Changing an antibody Fv against ketohydroxyglutarate aldolase

The target is ketohydroxyglutarate aldolase from Methylobacterium, or possibly one domain of it: MSEVQVSVSIPDSDRFESTVQAASAIGLKVQDKLDILGVATGSISRSALGKLRDVPGVDSVEVQREVGIPARVR

The starting binder is an antibody Fv with VH and VL chains: VH: EVQLQQSGTVLARPGASVKMSCEASGYTFTSHFMHWLKKRPGQGLEWIGTIFPGDGGTSYNQRFKGKAKLTAVTSTSTAYMELSSLTNEDSAVYYCTRAASGPGIAGSFDYWGQGTTLTVSS VL: DIQMTQTTSSLSASLGDRVTISCRASQDIDESLTWYQQKPDGTVKLLIYYASSLYSGVPSRFSGSGSGTDYSLTISNLEQEDVANYFCQQYFKSPDTFGGGTKLEIK

The two are predicted to dock like this:
Amino acid sequence: MSEVQVSVSIPDSDRFESTVQAASAIGLKVQDKLDILGVATGSISRSALGKLRDVPGVDSVEVQREVGIPARVR
Amino acid sequence: EVQLQQSGTVLARPGASVKMSCEASGYTFTSHFMHWLKKRPGQGLEWIGTIFPGDGGTSYNQRFKGKAKLTAVTSTSTAYMELSSLTNEDSAVYYCTRAASGPGIAGSFDYWGQGTTLTVSS
Amino acid sequence: DIQMTQTTSSLSASLGDRVTISCRASQDIDESLTWYQQKPDGTVKLLIYYASSLYSGVPSRFSGSGSGTDYSLTISNLEQEDVANYFCQQYFKSPDTFGGGTKLEIK
């Protein structure tokens, strides 16, 4: 199954760290935590995007352009 | 070994409230979502809602908003569900279950409690 | 909400048989489907996730298939321990929804 790069918007600064932890429980592999901007970046399985968007504290999830080897697109 | 131990059978009257528990062991309680499900005879399971014990964040099925309230106590690794304004329709078996983590499996439930039976009768 | 339908509520088969249990979604769920086994004692086990991926520790005689709206669980070489209720779950879109189950008996 394919992984995608995402930017996760978490606007409440008081809950930033705990919301990142909840996103990690859904399978987000965190790469950067940009807490001043309210954004966490990382990779996640495409099948988990819907669950990630539903995490309490997550405002939005933007899929960044896929790079690498898309042998099969799903 | 992961275990979810639910509280015992509840007999209640219409209009009352009940609070049932789900005690977790064998994993880091604050690192997994905990979900609650309802099972009535002859019907499929219904998803009630979920809580992330790490921060207490909750999400509910719209059909259960105002009926169910989910909380968690991290010091005892215990999740709770309170059902209010009980009616005959609330008679069911209720399960707590842990969300799985990992590629492709997120959204699935890998460990389940044994269930709590609630009977509401006059 | 996405409705999950298992039209066969009970199924009777013999030891060694191959059986197939079906689950249909009211819309495309992109293979975000899990199969569970609930034994007569009430215990529930995850069998298959993401439509066809075998969960750790589950015997290889269990397999899942399907795409779009139509999904199946196949149990090969039935054993007595396979007497259980089998139900599906979609996790594509909130709220999660479940099939009504298919009870398997050995005759």

The site is mostly helical. One stretch of the target contributes S18, T19, Q21, A22, A25 and I26, and another contributes R46, S47, G50, K51 and D54, while M1, R15, V55 and P56 lie in loops. At the outset VH covers the first stretch and the largely nonpolar surface running over to P56, and VL meets M1, S47 and K51, with a salt bridge from VL D96 to that lysine.

Every structure and every effect on binding described here is a computational prediction, with no measurement behind it. Residues are numbered sequentially along each chain, without an antibody numbering scheme. Each mutant is made from, and compared with, the best design so far, which I call the working design.

We begin with VH D55K, in CDR-H2. The aspartate forms a salt bridge with target R15, and it both hydrogen bonds to and rests against target S18. The change is likely a setback. Lysine only grazes those residues, and the salt bridge and hydrogen bond are gone. Putting a positive charge beside an arginine probably turns an attraction into a repulsion, so the working design keeps D55.

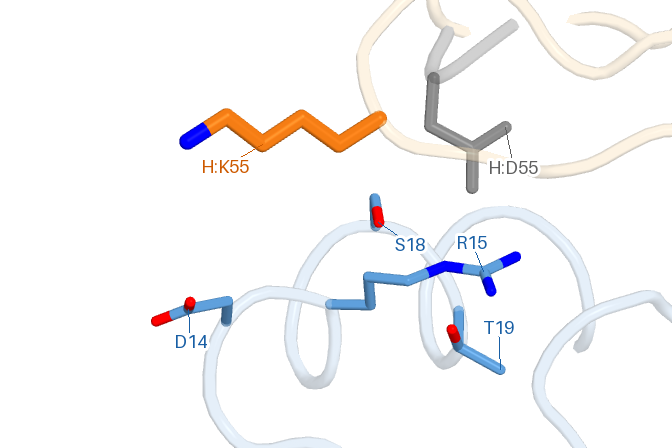
VH D55K near target R15, S18 and T19, with the old side chain in gray, the new one in orange and target residues in blue. Dashes in these pictures mark polar contacts in a single prediction; a bond that most other predictions lack is treated as absent in the text.

Let's talk about VL S32D, in CDR-L1, where the serine just brushes target S47. The prediction is that it hurts binding. The aspartate actually sits more closely against S47, but it gains no salt bridge or hydrogen bond. A carboxylate is costly to pull away from water, and closer contact alone may not repay that cost. The serine stays.

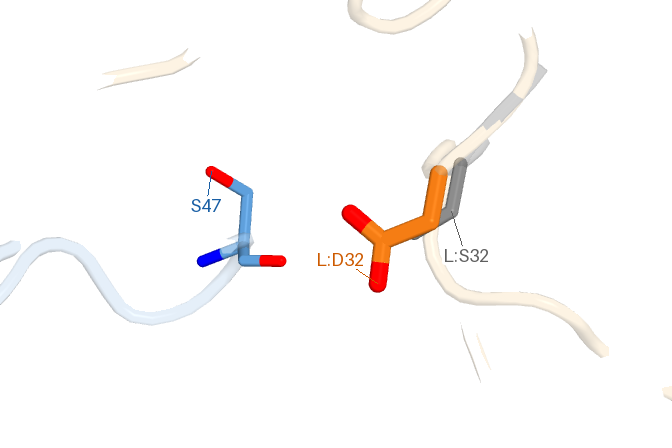
VL S32D beside target S47.

VH G104I adds a branched side chain to CDR-H3, at a glycine that makes only glancing contact with target M1, S45 and S47. Predicted affinity, with the working design as reference, is maintained. The isoleucine lies against M1, a reasonable hydrophobic partner. Elsewhere, though, VH F52 loses its packing on target A25, and VH S101 loses its hydrogen bond to the A25 backbone. The gain and the losses may simply cancel, and the change is not kept.

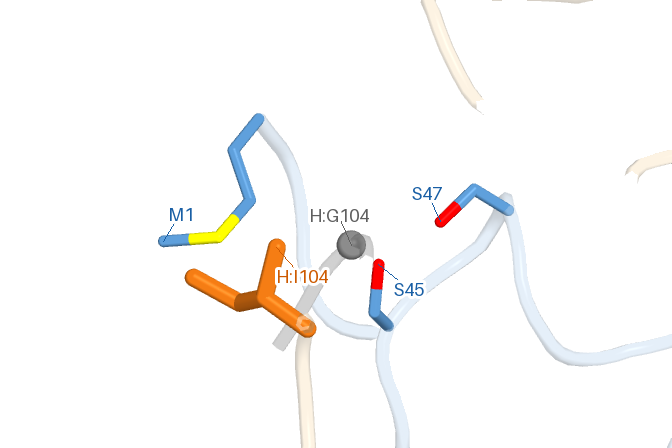
VH G104I with target M1, S45 and S47.

VL Y50F removes the hydroxyl from a CDR-L2 tyrosine that lies against target M1 and S47. This mutant is expected to bind about as well as the working design. Phenylalanine covers the same residues, which suggests that the hydroxyl contributes little. With nothing gained, the tyrosine remains.

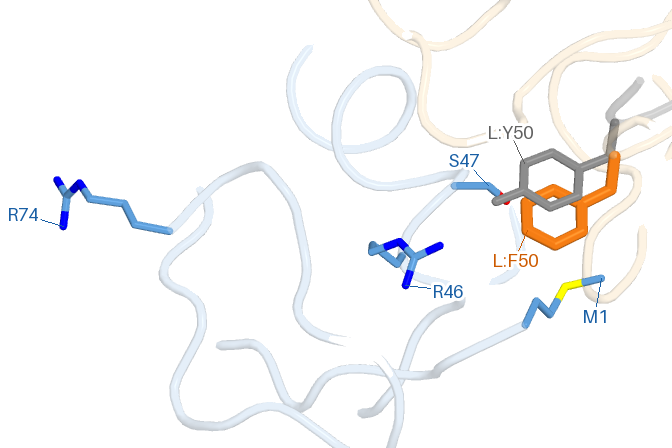
VL Y50F among target M1, R46, S47 and R74.

Next is VL Y91R, in CDR-L3, where the tyrosine is just within reach of target K51. It is likely a major setback. The mutant cannot be placed on the target with confidence, so there are no new contacts to interpret. One possibility is that an arginine is unwelcome so near K51, where it could also compete for VL D96. We keep Y91.

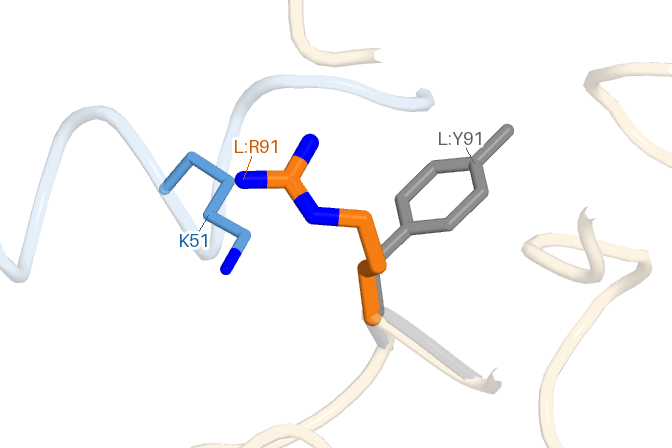
VL Y91R, overlaid on the pose of the working design, near target K51.

Now consider VH F33L, in CDR-H1. The phenylalanine sits on the nonpolar patch formed by target A22, A25, I26, V55 and P56. In the prediction, this change helps binding a great deal. The leucine itself retains only the packing on P56, but the interface around it shifts. VH T50 now also meets P56, VH S59 gains a hydrogen bond to the backbone of target D54, and VH F52 gives up target A25 while picking up S18.

My reading is that the ring, for all its contacts, props the two surfaces apart, and that a smaller hydrophobic side chain lets CDR-H2 settle in. A residue that touches a lot of the target is not necessarily the best fit for its position. VH F33L becomes the working design, and the following mutants all carry it.

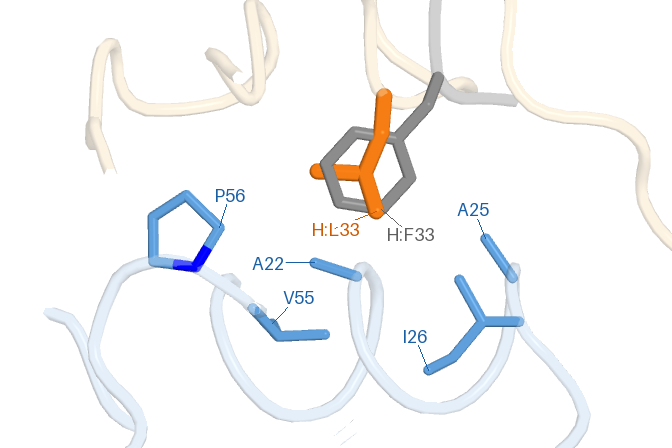
VH F33L with target A22, A25, I26, V55 and P56.

VL Y50W puts a larger ring in place of the tyrosine that covers target M1 and S47. Relative to the new working design, computed affinity decreases. The tryptophan leaves those residues and lies against target R72. VL E31 gains a salt bridge to R72 as well, and VL S52 a hydrogen bond to target R74. These look attractive individually, but contacts with the target's C-terminal end apparently do not make up for the original fit, perhaps because the indole is too large for it. The change is dropped.

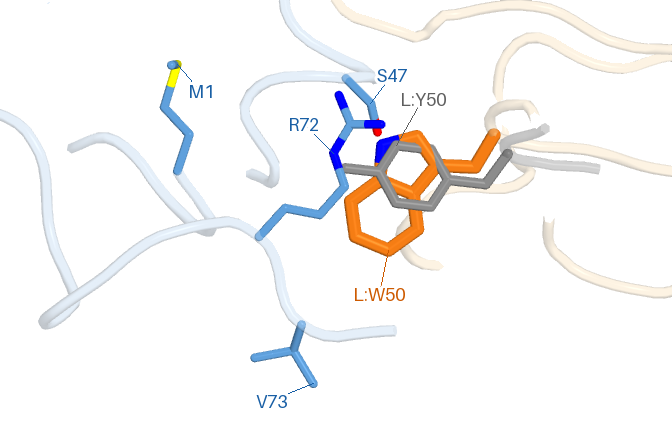
VL Y50W with target M1, S47, R72 and V73.

VH T58W introduces a bulky aromatic into CDR-H2, at a threonine that only skims target P56. The mutant is predicted to bind far worse. Despite its size, the tryptophan makes no more than marginal contact with target R15 and P56. The contacts do not explain so large a loss, though the change may disturb the strand that presents neighboring VH S59 to the target. T58 is retained.

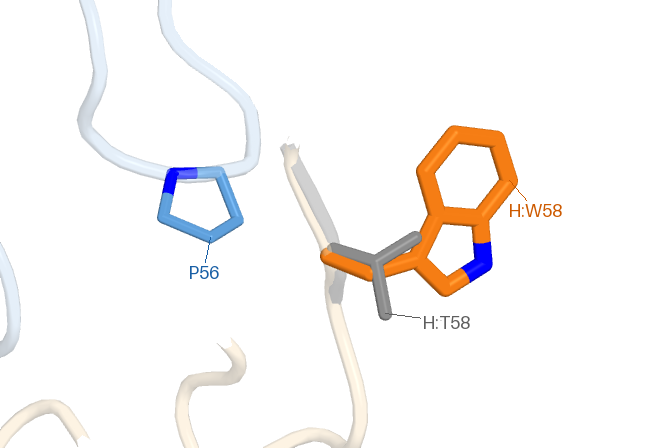
VH T58W near target P56.

One residue earlier, VH G57L replaces a glycine lying at the fringe of target R15 and P56. This is likely a severe setback, and the modelling yields no reliable arrangement of the complex. Glycine can adopt backbone angles that are unfavorable for other residues, and it fits where a side chain would collide. Either property could matter in the turn that carries VH D55, so the glycine stays.

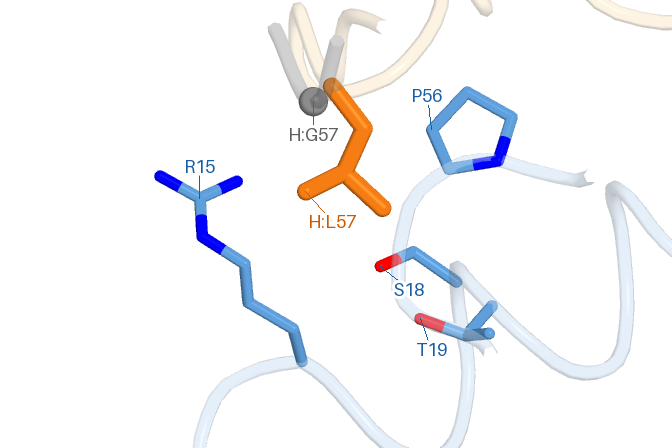
VH G57L with target R15, S18, T19 and P56.

Let's turn to VH S31I, in CDR-H1, where the serine makes slight contact with target A25. It is not expected to change binding appreciably. The isoleucine reaches toward target Q21 as well as A25, but packs firmly on neither. The position seems too peripheral for extra hydrophobic surface to become buried, and the working design is unchanged.

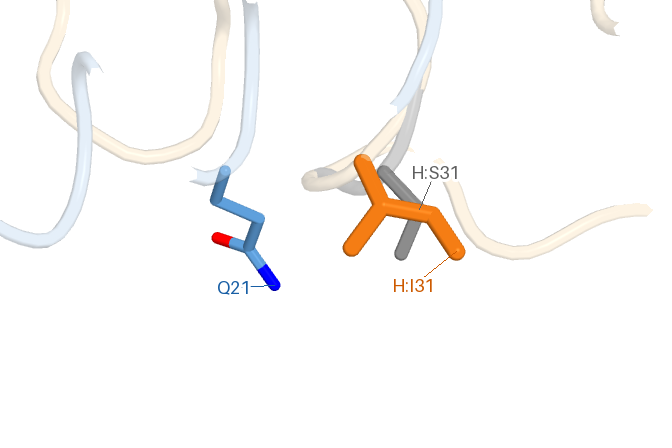
VH S31I near target Q21.

With VL Y50L, the tyrosine on target M1 and S47 gives way to an aliphatic side chain. Modelled affinity holds at about the level of the working design. Leucine keeps the packing on M1 and lets go of S47. Taken with the phenylalanine and tryptophan mutants, this suggests that the position needs neither a hydroxyl nor a ring, and that a moderately sized hydrophobic group against the methionine is enough. Y50 again stays.

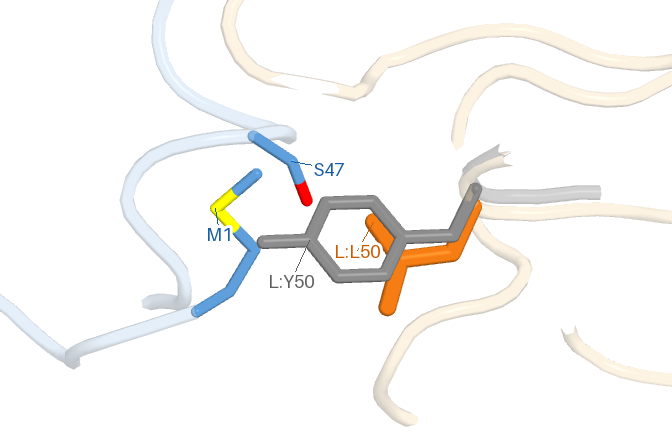
VL Y50L with target M1 and S47.

VH D55E lengthens by one methylene the acid that pairs with target R15 and hydrogen bonds to S18. The mutant is computed to bind far worse, and it has no trustworthy docked structure. Since glutamate preserves the charge, charge alone cannot account for what aspartate does here. With both lysine and glutamate faring worse, the likely requirement is a short side chain that holds its carboxylate at the right distance from R15 and S18, and perhaps supports the loop's shape too. D55 is kept.

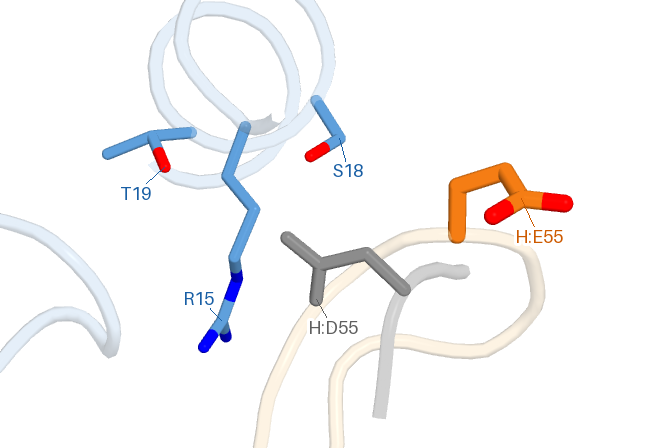
VH D55E with target R15, S18 and T19.

VL Y55H changes a CDR-L2 tyrosine that has no consistent contact with the target. It is likely a wash. The histidine makes no lasting contact either, so the position appears to lie outside the interface, and the change is not carried forward.

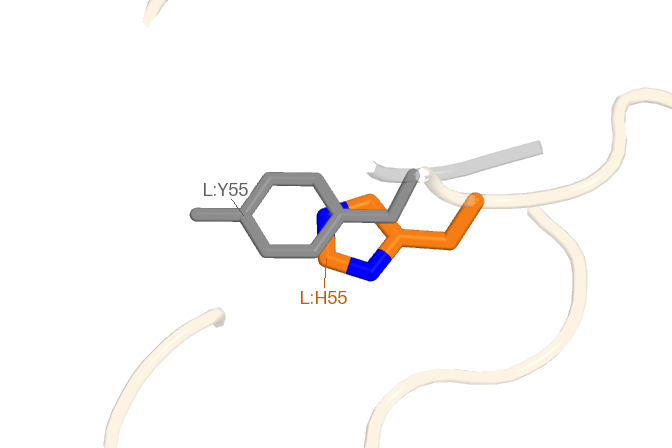
VL Y55H, with no target residue close enough to be shown.

Let's look at VL Y91W. In the present working design, the tyrosine packs against target K51. The change is predicted to hurt binding. Tryptophan retains K51 and adds packing on target S47, so the contacts themselves offer no explanation. The larger ring may crowd CDR-L3 or its neighbors. Neither arginine nor tryptophan has matched tyrosine here, and tyrosine remains.

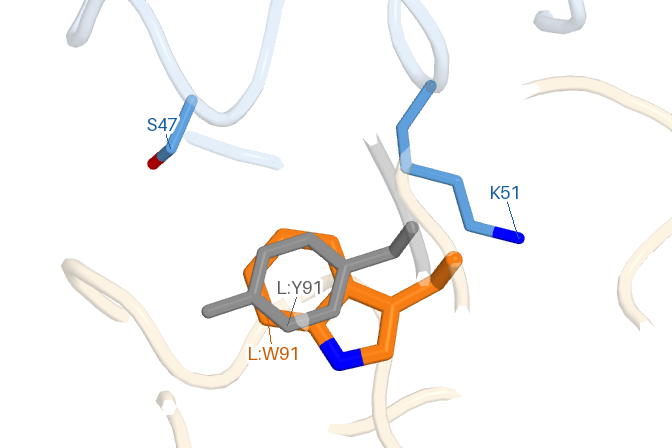
VL Y91W with target S47 and K51.

VL S94G removes a CDR-L3 side chain that, in the working design, hydrogen bonds to target D54. Predicted affinity drops sharply. Glycine is left with only a faint contact to D54 and no hydrogen bond. A serine hydroxyl is a good partner for an aspartate, and losing it probably matters, although a more flexible loop could add to the penalty. We keep S94.

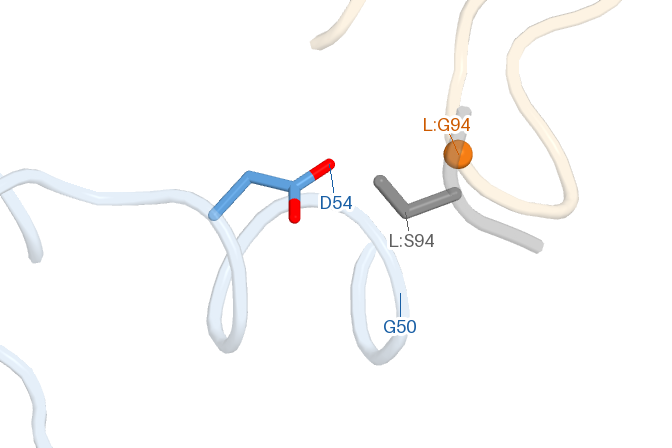
VL S94G near target G50 and D54.

VH F52W enlarges the CDR-H2 ring that rests on target S18, Q21 and A22. This mutant is predicted to bind better. Tryptophan keeps the packing on Q21 and A22, recovers the contact with target A25 that went with VH F33L, and hydrogen bonds to S18, including its backbone. The indole seems well suited to this helix face, with a broad surface to lay over the small alanines and an NH to offer the serine. The change enters the working design.

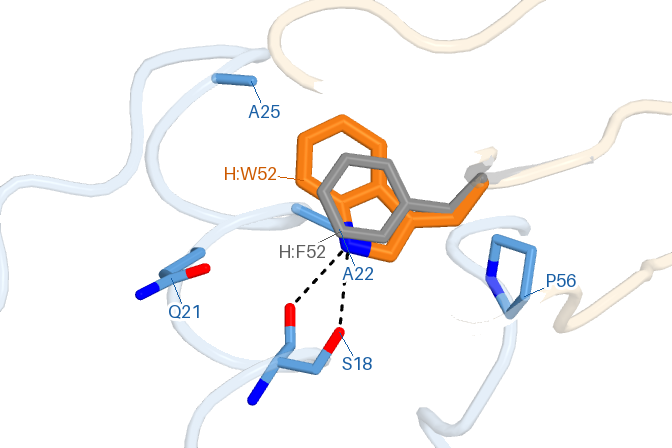
VH F52W with target S18, Q21, A22, A25 and P56.

The best design overall is therefore VH F33L+F52W with VL unchanged, and it is predicted to bind far better than the starting Fv, with a confidently modelled interface: VH: EVQLQQSGTVLARPGASVKMSCEASGYTFTSHLMHWLKKRPGQGLEWIGTIWPGDGGTSYNQRFKGKAKLTAVTSTSTAYMELSSLTNEDSAVYYCTRAASGPGIAGSFDYWGQGTTLTVSS VL: DIQMTQTTSSLSASLGDRVTISCRASQDIDESLTWYQQKPDGTVKLLIYYASSLYSGVPSRFSGSGSGTDYSLTISNLEQEDVANYFCQQYFKSPDTFGGGTKLEIK

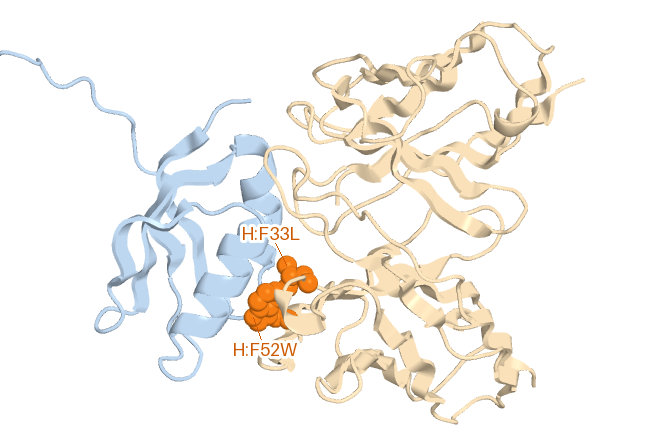
The whole final complex, with the target in pale blue, the binder in pale orange and the side chains that differ from the start as orange spheres.

What the predictions favor on this target is a close fit of CDR-H1 and CDR-H2 to the surface between R15 and P56. They prefer leucine to phenylalanine at VH 33, where it joins VH T50 and S59 around target P56. At VH 52 they favor tryptophan, which spans target Q21, A22 and A25 and hydrogen bonds to S18, although it has been tried only alongside L33. VH 55 calls for aspartate specifically, facing target R15 and S18. VH S59 and S101 hydrogen bond to the target backbone at D54 and A25, and VH A106 packs on target I26, but none of these positions has been varied.

On the VL side, the predictions favor serine at 94 for target D54 and tyrosine at 91 against target S47 and K51, with the untested D96 supplying the salt bridge to K51. VL 50 accepts tyrosine, phenylalanine or leucine against target M1. The changes to avoid are bulk at VH 57 and 58, a longer or positive side chain at VH 55, an acid at VL 32, tryptophan at VL 50 or 91, arginine at VL 91 and glycine at VL 94. Extra hydrophobic surface at VH 31 or 104 brings no predicted gain, and a new contact is best judged by what happens to the rest of the interface.